# Mutating a minibinder against an Empedobacter DUF4488 protein

The target is a DUF4488 domain-containing protein from Empedobacter.

Target sequence: MKKIIILFVFVLGFGSAKAQELSLEEKIKILTENNWRLIRLEDQNGKMYSLPDDLRNKTLVLNPQNKTAFFYLPNSNEEVYIYDGYKITDDKIYIGKDFVLQYKLDNLIGVKIRIWDPDYEADWVWMDIPKETDAAYLKSINYIK

Starting minibinder: MTIEEKKKELIEIFKEYSEKAGKPFDKELAEEVVEELSKGYDEDELDNAGYELDFLMERYYGL

Computed backbone of the complex, before any changes:
């Protein structure tokens, strides 16, 4: 019985019955009101792959207040590049001139972004996390005060 | 450790989260969630279902 999973999705997400019918405005709101934590790779047959250690906790930020976007790894010394500008369409996220991400929203278990990777012929699956996550790290890179 | 033994471990983790959140343990929900989080992994990668479960439970139960 999937009844309880559907309830779990309704509590955490935008309602399972209408997930595929979201307007562009609703998609933009969902994508920008949360940050997105990388969870796994999943191929077209539903086979799931764990993350390599160097991708663990990788996070995507789409800031609606100043239209900036970036990826970060909270446990890495790597320099973070903050892109000035992004655009969201029904099926793509454009970040600066460097990224064109083909995406789908999914709310079966929690709210997810699936980002297609043609090299793996699979989706990178990202889960929503609160904007407050990793605050100490984000202060350390001068993204927040 | 077999796949079934790992799934039992994940269900116990779900139970621990329920106790921490002060919510009654819903075994049927735990079994359904664990099945969905784990069904696509090979045995040697199944630990990643625990990584996702941690985020899901923290988000859902407000921990």
């Amino acid at each position: 019985m999937k009844k309880i999973i559907i309830l779990f999705v309704f509590v955490l997400g935008f309602g399972s019955a209408k997930a595929q019918e979201l307007s562009l405005e609703e998609k933009i709101k969902i994508l920008t009101e949360n940050n997105w934590r990388l969870i796994r790779l999943e191929d077209q047959n539903g086979k799931m792959y764990s993350l390599p250690d160097d991708l663990r906790n990788k996070t995507l930020v789409l800031n609606p207040q100043n239209k900036t976007a970036f990826f970060y790894l909270p446990n890495s010394n790597e320099e973070v590049y903050i892109y000035d500008g992004y655009k969201i369409t029904d099926d793509k996220i454009y970040i600066g001139k460097d990224f064109v991400l083909q995406y789908k929203l999914d709310n079966l278990i929690g709210v997810k972004i699936r980002i297609w990777d043609p090299d793996y012929e699979a989706d990178w699956v990202w889960m929503d996390i609160p904007k407050e996550t990793d605050a100490a790290y984000l202060k350390s890179i001068n993204y927040i005060k | 450790m077999t796949i079934e033994e790992k799934k039992k471990e994940l269900i116990e983790i779900f139970k621990e989260y329920s106790e921490k959140a002060g919510k009654p343990f819903d075994k049927e929900l735990a079994e359904e969630v664990v099945e969905e989080l784990s069904k696509g992994y090979d045995e040697d990668e199944l630990d990643n279902a625990g990584y996702e479960l941690d985020f899901l439970m923290e988000r859902y139960y407000g921990l």

All structures and binding outcomes here are in silico predictions from a model, not measurements.

## 1. N48→K

With N48→K, the binder ranks far lower than the starting sequence, our initial template. N48, in the binder's third helix, hydrogen bonds to the backbone of target I39 and rests against target S50. With lysine there, the model cannot place the binder reliably. A short amide suits a close backbone contact, and a long, charged side chain probably cannot reproduce it.

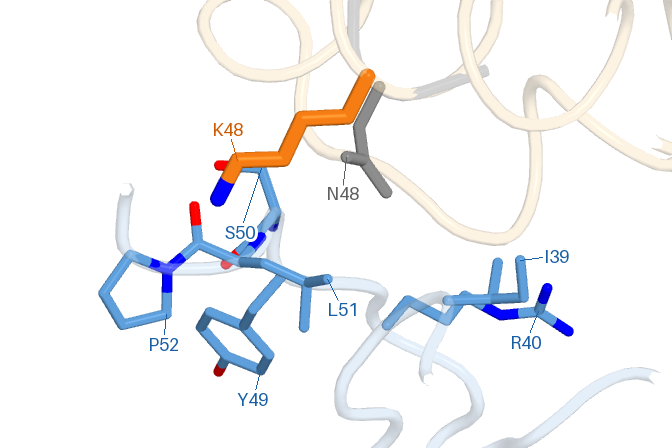
N48→K overlaid on the template's pose near target I39 and S50, with the old side chain gray, the new one orange and target residues blue. Each close-up shows one of several predicted models, with close polar atoms joined by dashes; the text goes by what most predictions agree on, which may be fewer bonds.

## 2. R59→K

Predicted binding is weaker with R59→K. In the third helix, R59 forms a salt bridge with target D128, hydrogen bonds to target N34 and lies against target P130. Lysine keeps the salt bridge but loses the other two contacts. Charge alone seems not to replace everything arginine does here.

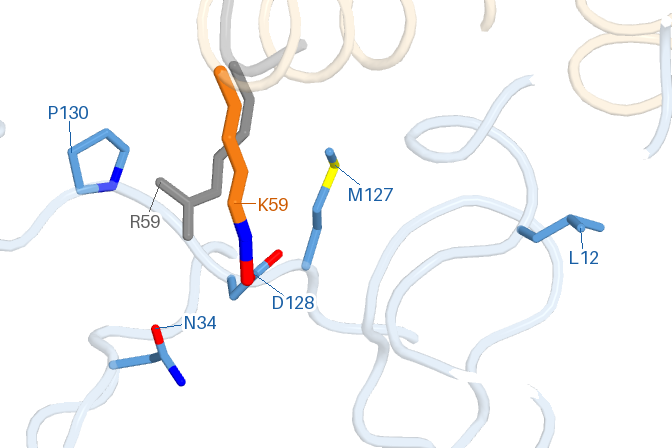
R59→K with target N34, D128 and P130.

## 3. Y41→L

The Y41→L design ranks far lower. Y41 sits in the loop between the binder's second and third helices, where it presses against target M48 and Y49. The leucine version has no dependable binding pose. Leucine is also hydrophobic, so what is missing may be the reach and flat face of the ring.

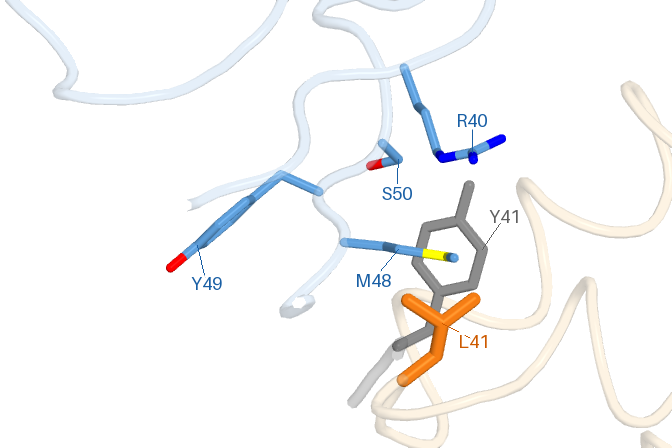
Y41→L overlaid on the template's pose beside target M48 and Y49.

## 4. Y51→R

Y51→R weakens predicted binding. From the third helix, Y51 hydrogen bonds to the backbone of target L38 and N57 and to the N57 side chain, while leaning on target I39 and R56.

Arginine still finds hydrogen bonds, to N57 and the backbone of L38 and I39. However, it loses the ring's packing and brings a positive charge close to target R56, both plausible costs. Binder L56 also loses contact with target F8.

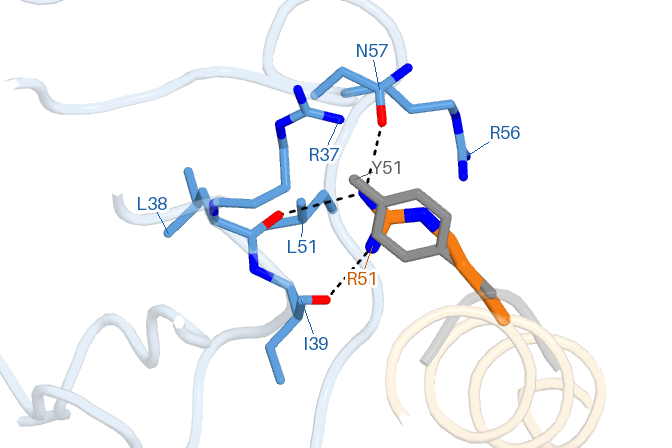
Y51→R among target L38, I39, R56 and N57.

## 5. E52→P

E52→P ranks far below the template. Binder E52 lies against target I39 and forms salt bridges with target R40 and K112. With proline, the model finds no convincing complex. The mutation removes the negative charge and puts a helix breaker inside the third helix, and either could be responsible.

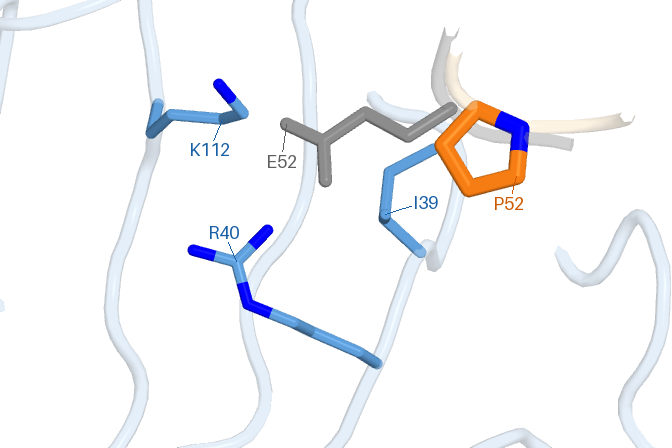
E52→P overlaid on the template's pose near target I39, R40 and K112.

## 6. E45→W

With E45→W, predicted binding is much weaker. E45, in the binder's loop, hydrogen bonds to the backbone of target S50. The tryptophan design's placement is too uncertain to read contacts from. Its bulky ring cannot accept a hydrogen bond as a carboxylate does, and it may also crowd the loop.

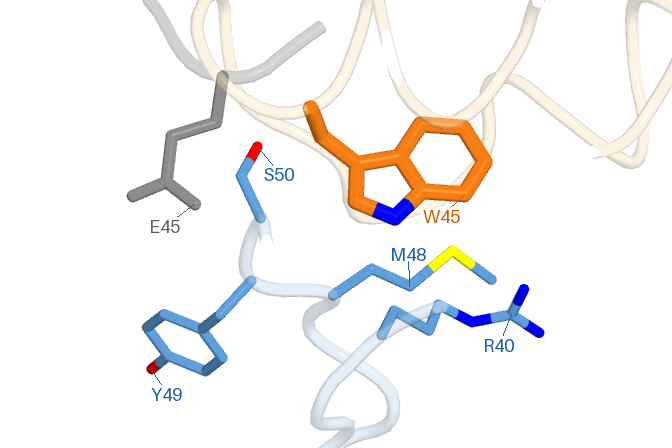
E45→W beside target M48, Y49 and S50.

## 7. Y60→K

The design carrying Y60→K ranks lower. Near the end of the third helix, Y60 rests on target F8 and L12. Lysine touches target F10 instead, and binder L56 loses its contact with F8. An aromatic ring likely suits these hydrophobic neighbors better than a flexible, charged chain.

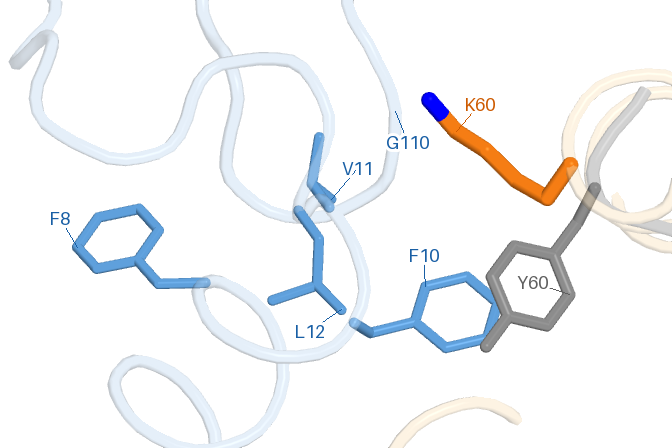
Y60→K with target F8, F10 and L12.

## 8. Y51→Q

Y51→Q makes predicted binding much weaker, and the model no longer settles on a pose. Glutamine can hydrogen bond, but it is shorter than tyrosine and has no ring to lay against target I39 and R56. Together with the arginine result, this suggests that binder position 51 needs reach and packing as well as a polar tip.

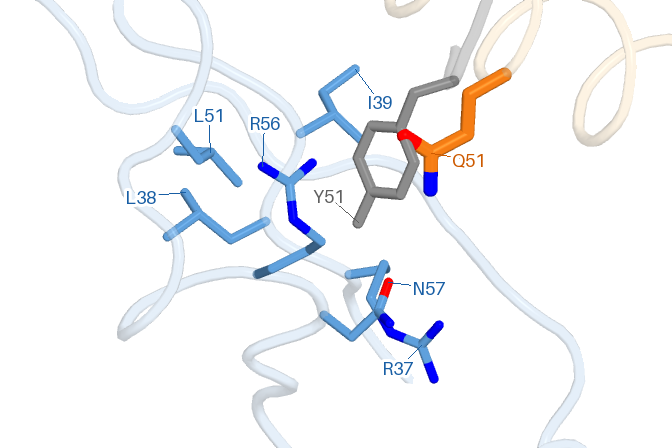
Y51→Q among target L38, I39, R56 and N57.

## 9. L37→N

L37→N drops the design far down the ranking. L37, in the binder's second helix, only grazes target M48 and I109, yet asparagine leaves the complex without a reliable pose. Such light contacts do not explain so large an effect. Perhaps a hydrophobic residue here supports the binder's own fold.

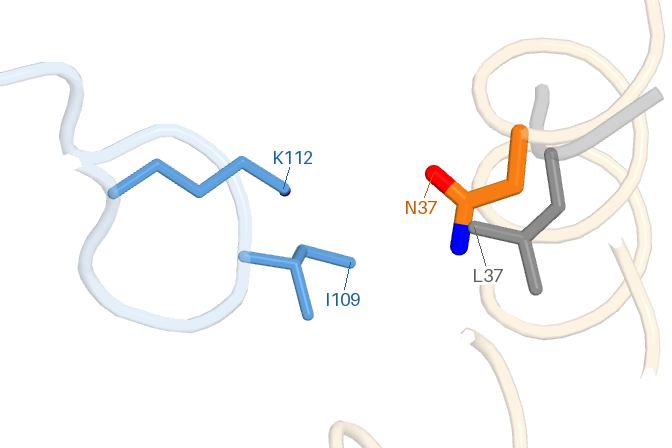
L37→N near target I109 and K112.

## 10. F55→L

F55→L ranks higher. In the third helix, F55 lies against target R37, I39 and M127. Leucine keeps only the R37 contact, and binder E52 loses its salt bridge to target K112. These losses do not account for the gain, though a smaller hydrophobic side chain may sit more comfortably against the target's strands. This design becomes the template.

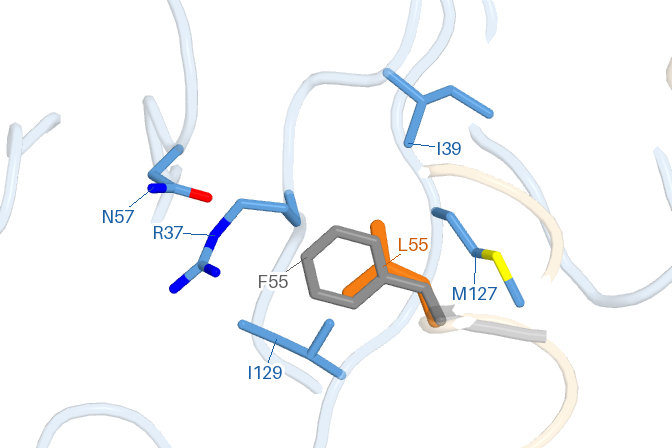
F55→L with target R37, I39 and M127.

## 11. L55→K

Predicted binding becomes much weaker with L55→K. Lysine leaves target R37 to touch target G110 and form a salt bridge with target D128, and the whole binder shifts.

Binder G40 loses its backbone hydrogen bond to target M48, binder Y41 moves from M48 to target I39, and binder E36 parts from target I109. Binder D44 now meets target R56, while binder D42 lands near the like-charged target D53. The new salt bridge apparently cannot pay for this rearrangement.

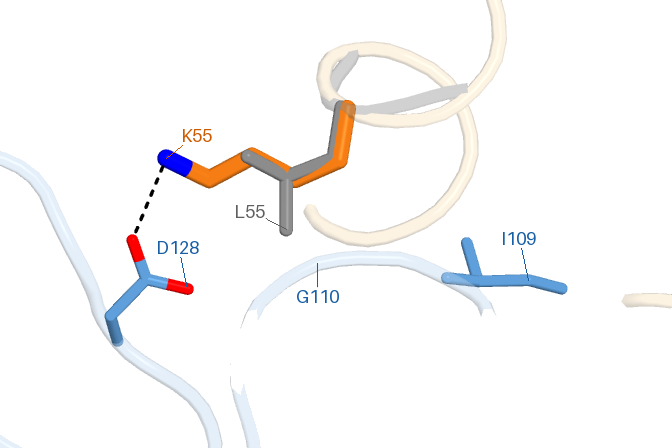
L55→K near target I109, G110 and D128, with the old binder overlaid on the new pose.

## 12. L37→I

With L37→I, predicted binding is stronger. Like leucine, isoleucine only brushes target M48 and I109, and the differences appear elsewhere. Binder E52 regains its salt bridge with target K112, and binder L55 and R59 both come to rest against target M127.

Isoleucine keeps the hydrophobic character that asparagine lacked, and its different branching may adjust how the third helix sits. The template now carries F55→L + L37→I.

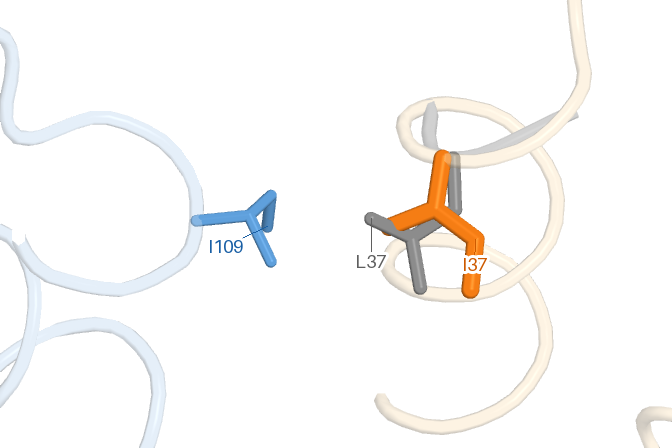
L37→I beside target I109.

## 13. R59→K

On this template, R59→K ranks about the same. Lysine gives up arginine's contact with target M127, but keeps the salt bridge to target D128, the hydrogen bond to target N34 and the contact with target P130. It lost those last two in design 2, which may be why the same mutation was costly there. The template keeps arginine.

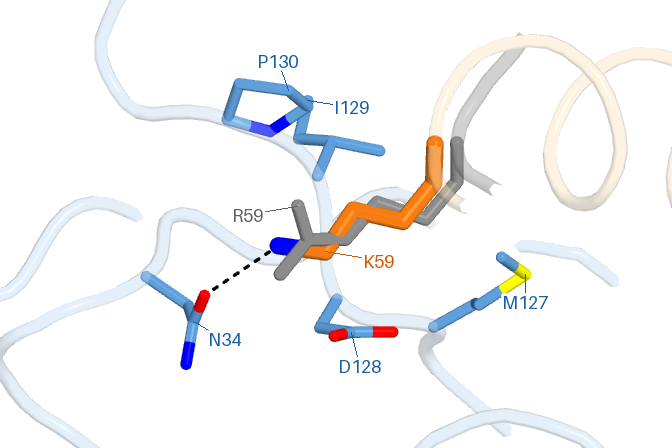
R59→K with target N34, M127, D128 and P130.

## 14. I3→K

I3→K leaves predicted binding essentially unchanged. The position is in the binder's first helix, and neither side chain makes lasting contact with the target, which probably explains the tolerance. The mutation is not carried forward.

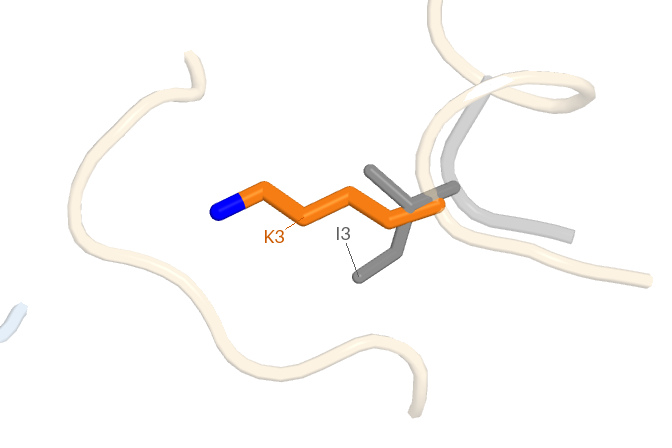
I3→K, with no target residue close enough to draw.

## 15. L55→D

The L55→D design ranks far lower. Binder L55 lies against target R37 and M127, and with aspartate the model cannot dock the binder convincingly. Pairing an acid with R37 might look attractive, but both charges have now fared badly here. The site seems to call for nonpolar packing, and aspartate is also a poor helix former.

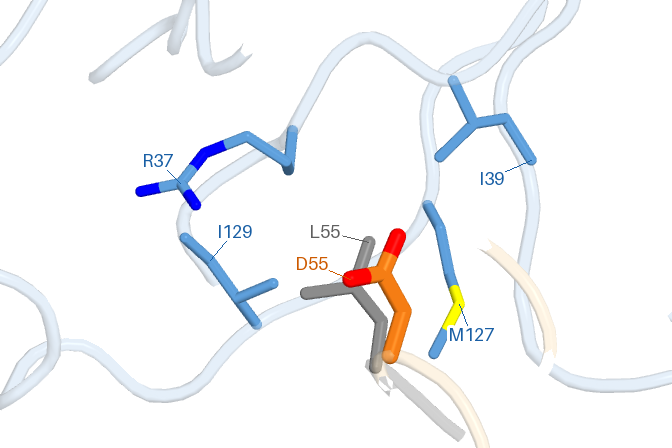
L55→D overlaid on the template's pose near target R37, I39 and M127.

## 16. E58→T

E58→T ranks level with the template. Although position 58 is in the binder's third helix, next to R59, neither glutamate nor threonine holds a contact with the target. There appears to be little at stake at the interface, and the template keeps E58.

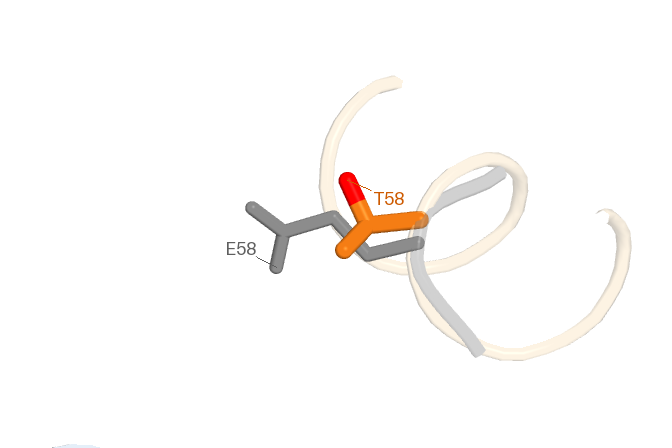
E58→T, with no target residue near enough to be shown.

## 17. R59→P

R59→P gives much weaker predicted binding. Proline still touches target P130, but loses arginine's contacts with target N34, M127 and D128. Next door, binder Y60 loses its contact with target G110 and its hydrogen bonds to D128 and the backbone of target V111, while binder E52 picks up a contact with M127. Unlike lysine, proline offers no positive charge, and it probably distorts the end of the helix too.

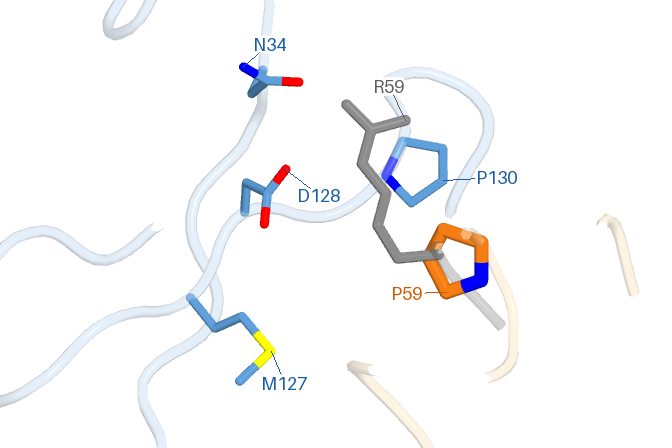
R59→P with target N34, M127, D128 and P130.

## What this target wants from a binder

The best design is number 12, carrying F55→L + L37→I. It ranks far higher than the start, and its interface is predicted with confidence.

Final sequence: MTIEEKKKELIEIFKEYSEKAGKPFDKELAEEVVEEISKGYDEDELDNAGYELDLLMERYYGL

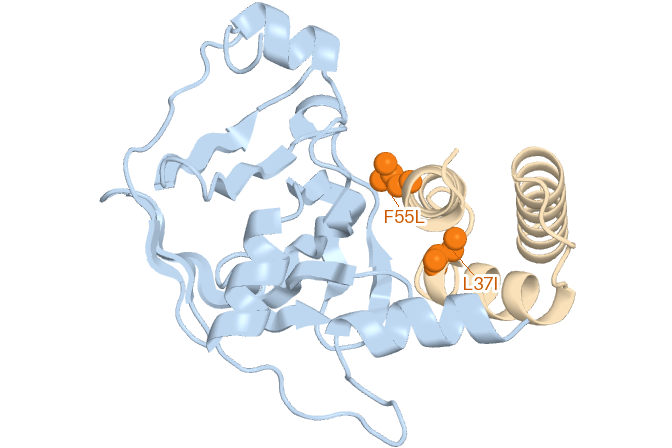
The final complex, with the target pale blue, the binder pale orange and the side chains that differ from the start as orange spheres.

The predictions favor an interface carried by the binder's third helix and the loop before it. In the loop, they favor aromatic Y41 against target M48 and Y49, and E45 hydrogen bonding to target S50. Binder G40 also bonds to the M48 backbone and binder D42 pairs with target K47, though neither was mutated.

In the helix, they favor a short amide at 48 for the target I39 backbone, tyrosine at 51 for both packing and hydrogen bonds, and an acid at 52 facing target R40 and K112. Position 55 does best with leucine against target R37 and M127. Position 59 wants a positive charge for target D128, with arginine the more consistent choice. Tyrosine is preferred to lysine at 60, where it ends up against target G110 and M127, hydrogen bonded to target V111 and D128. In the second helix, position 37 favors a hydrophobic side chain, isoleucine over leucine, despite its slight contact.

The predictions disfavor proline in the third helix, either charge at 55, asparagine at 37, lysine at 48, tryptophan at 45, and the ringless replacements tried at 41, 51 and 60. Positions 3 and 58, which make no steady contact with the target, each tolerate the one change tried.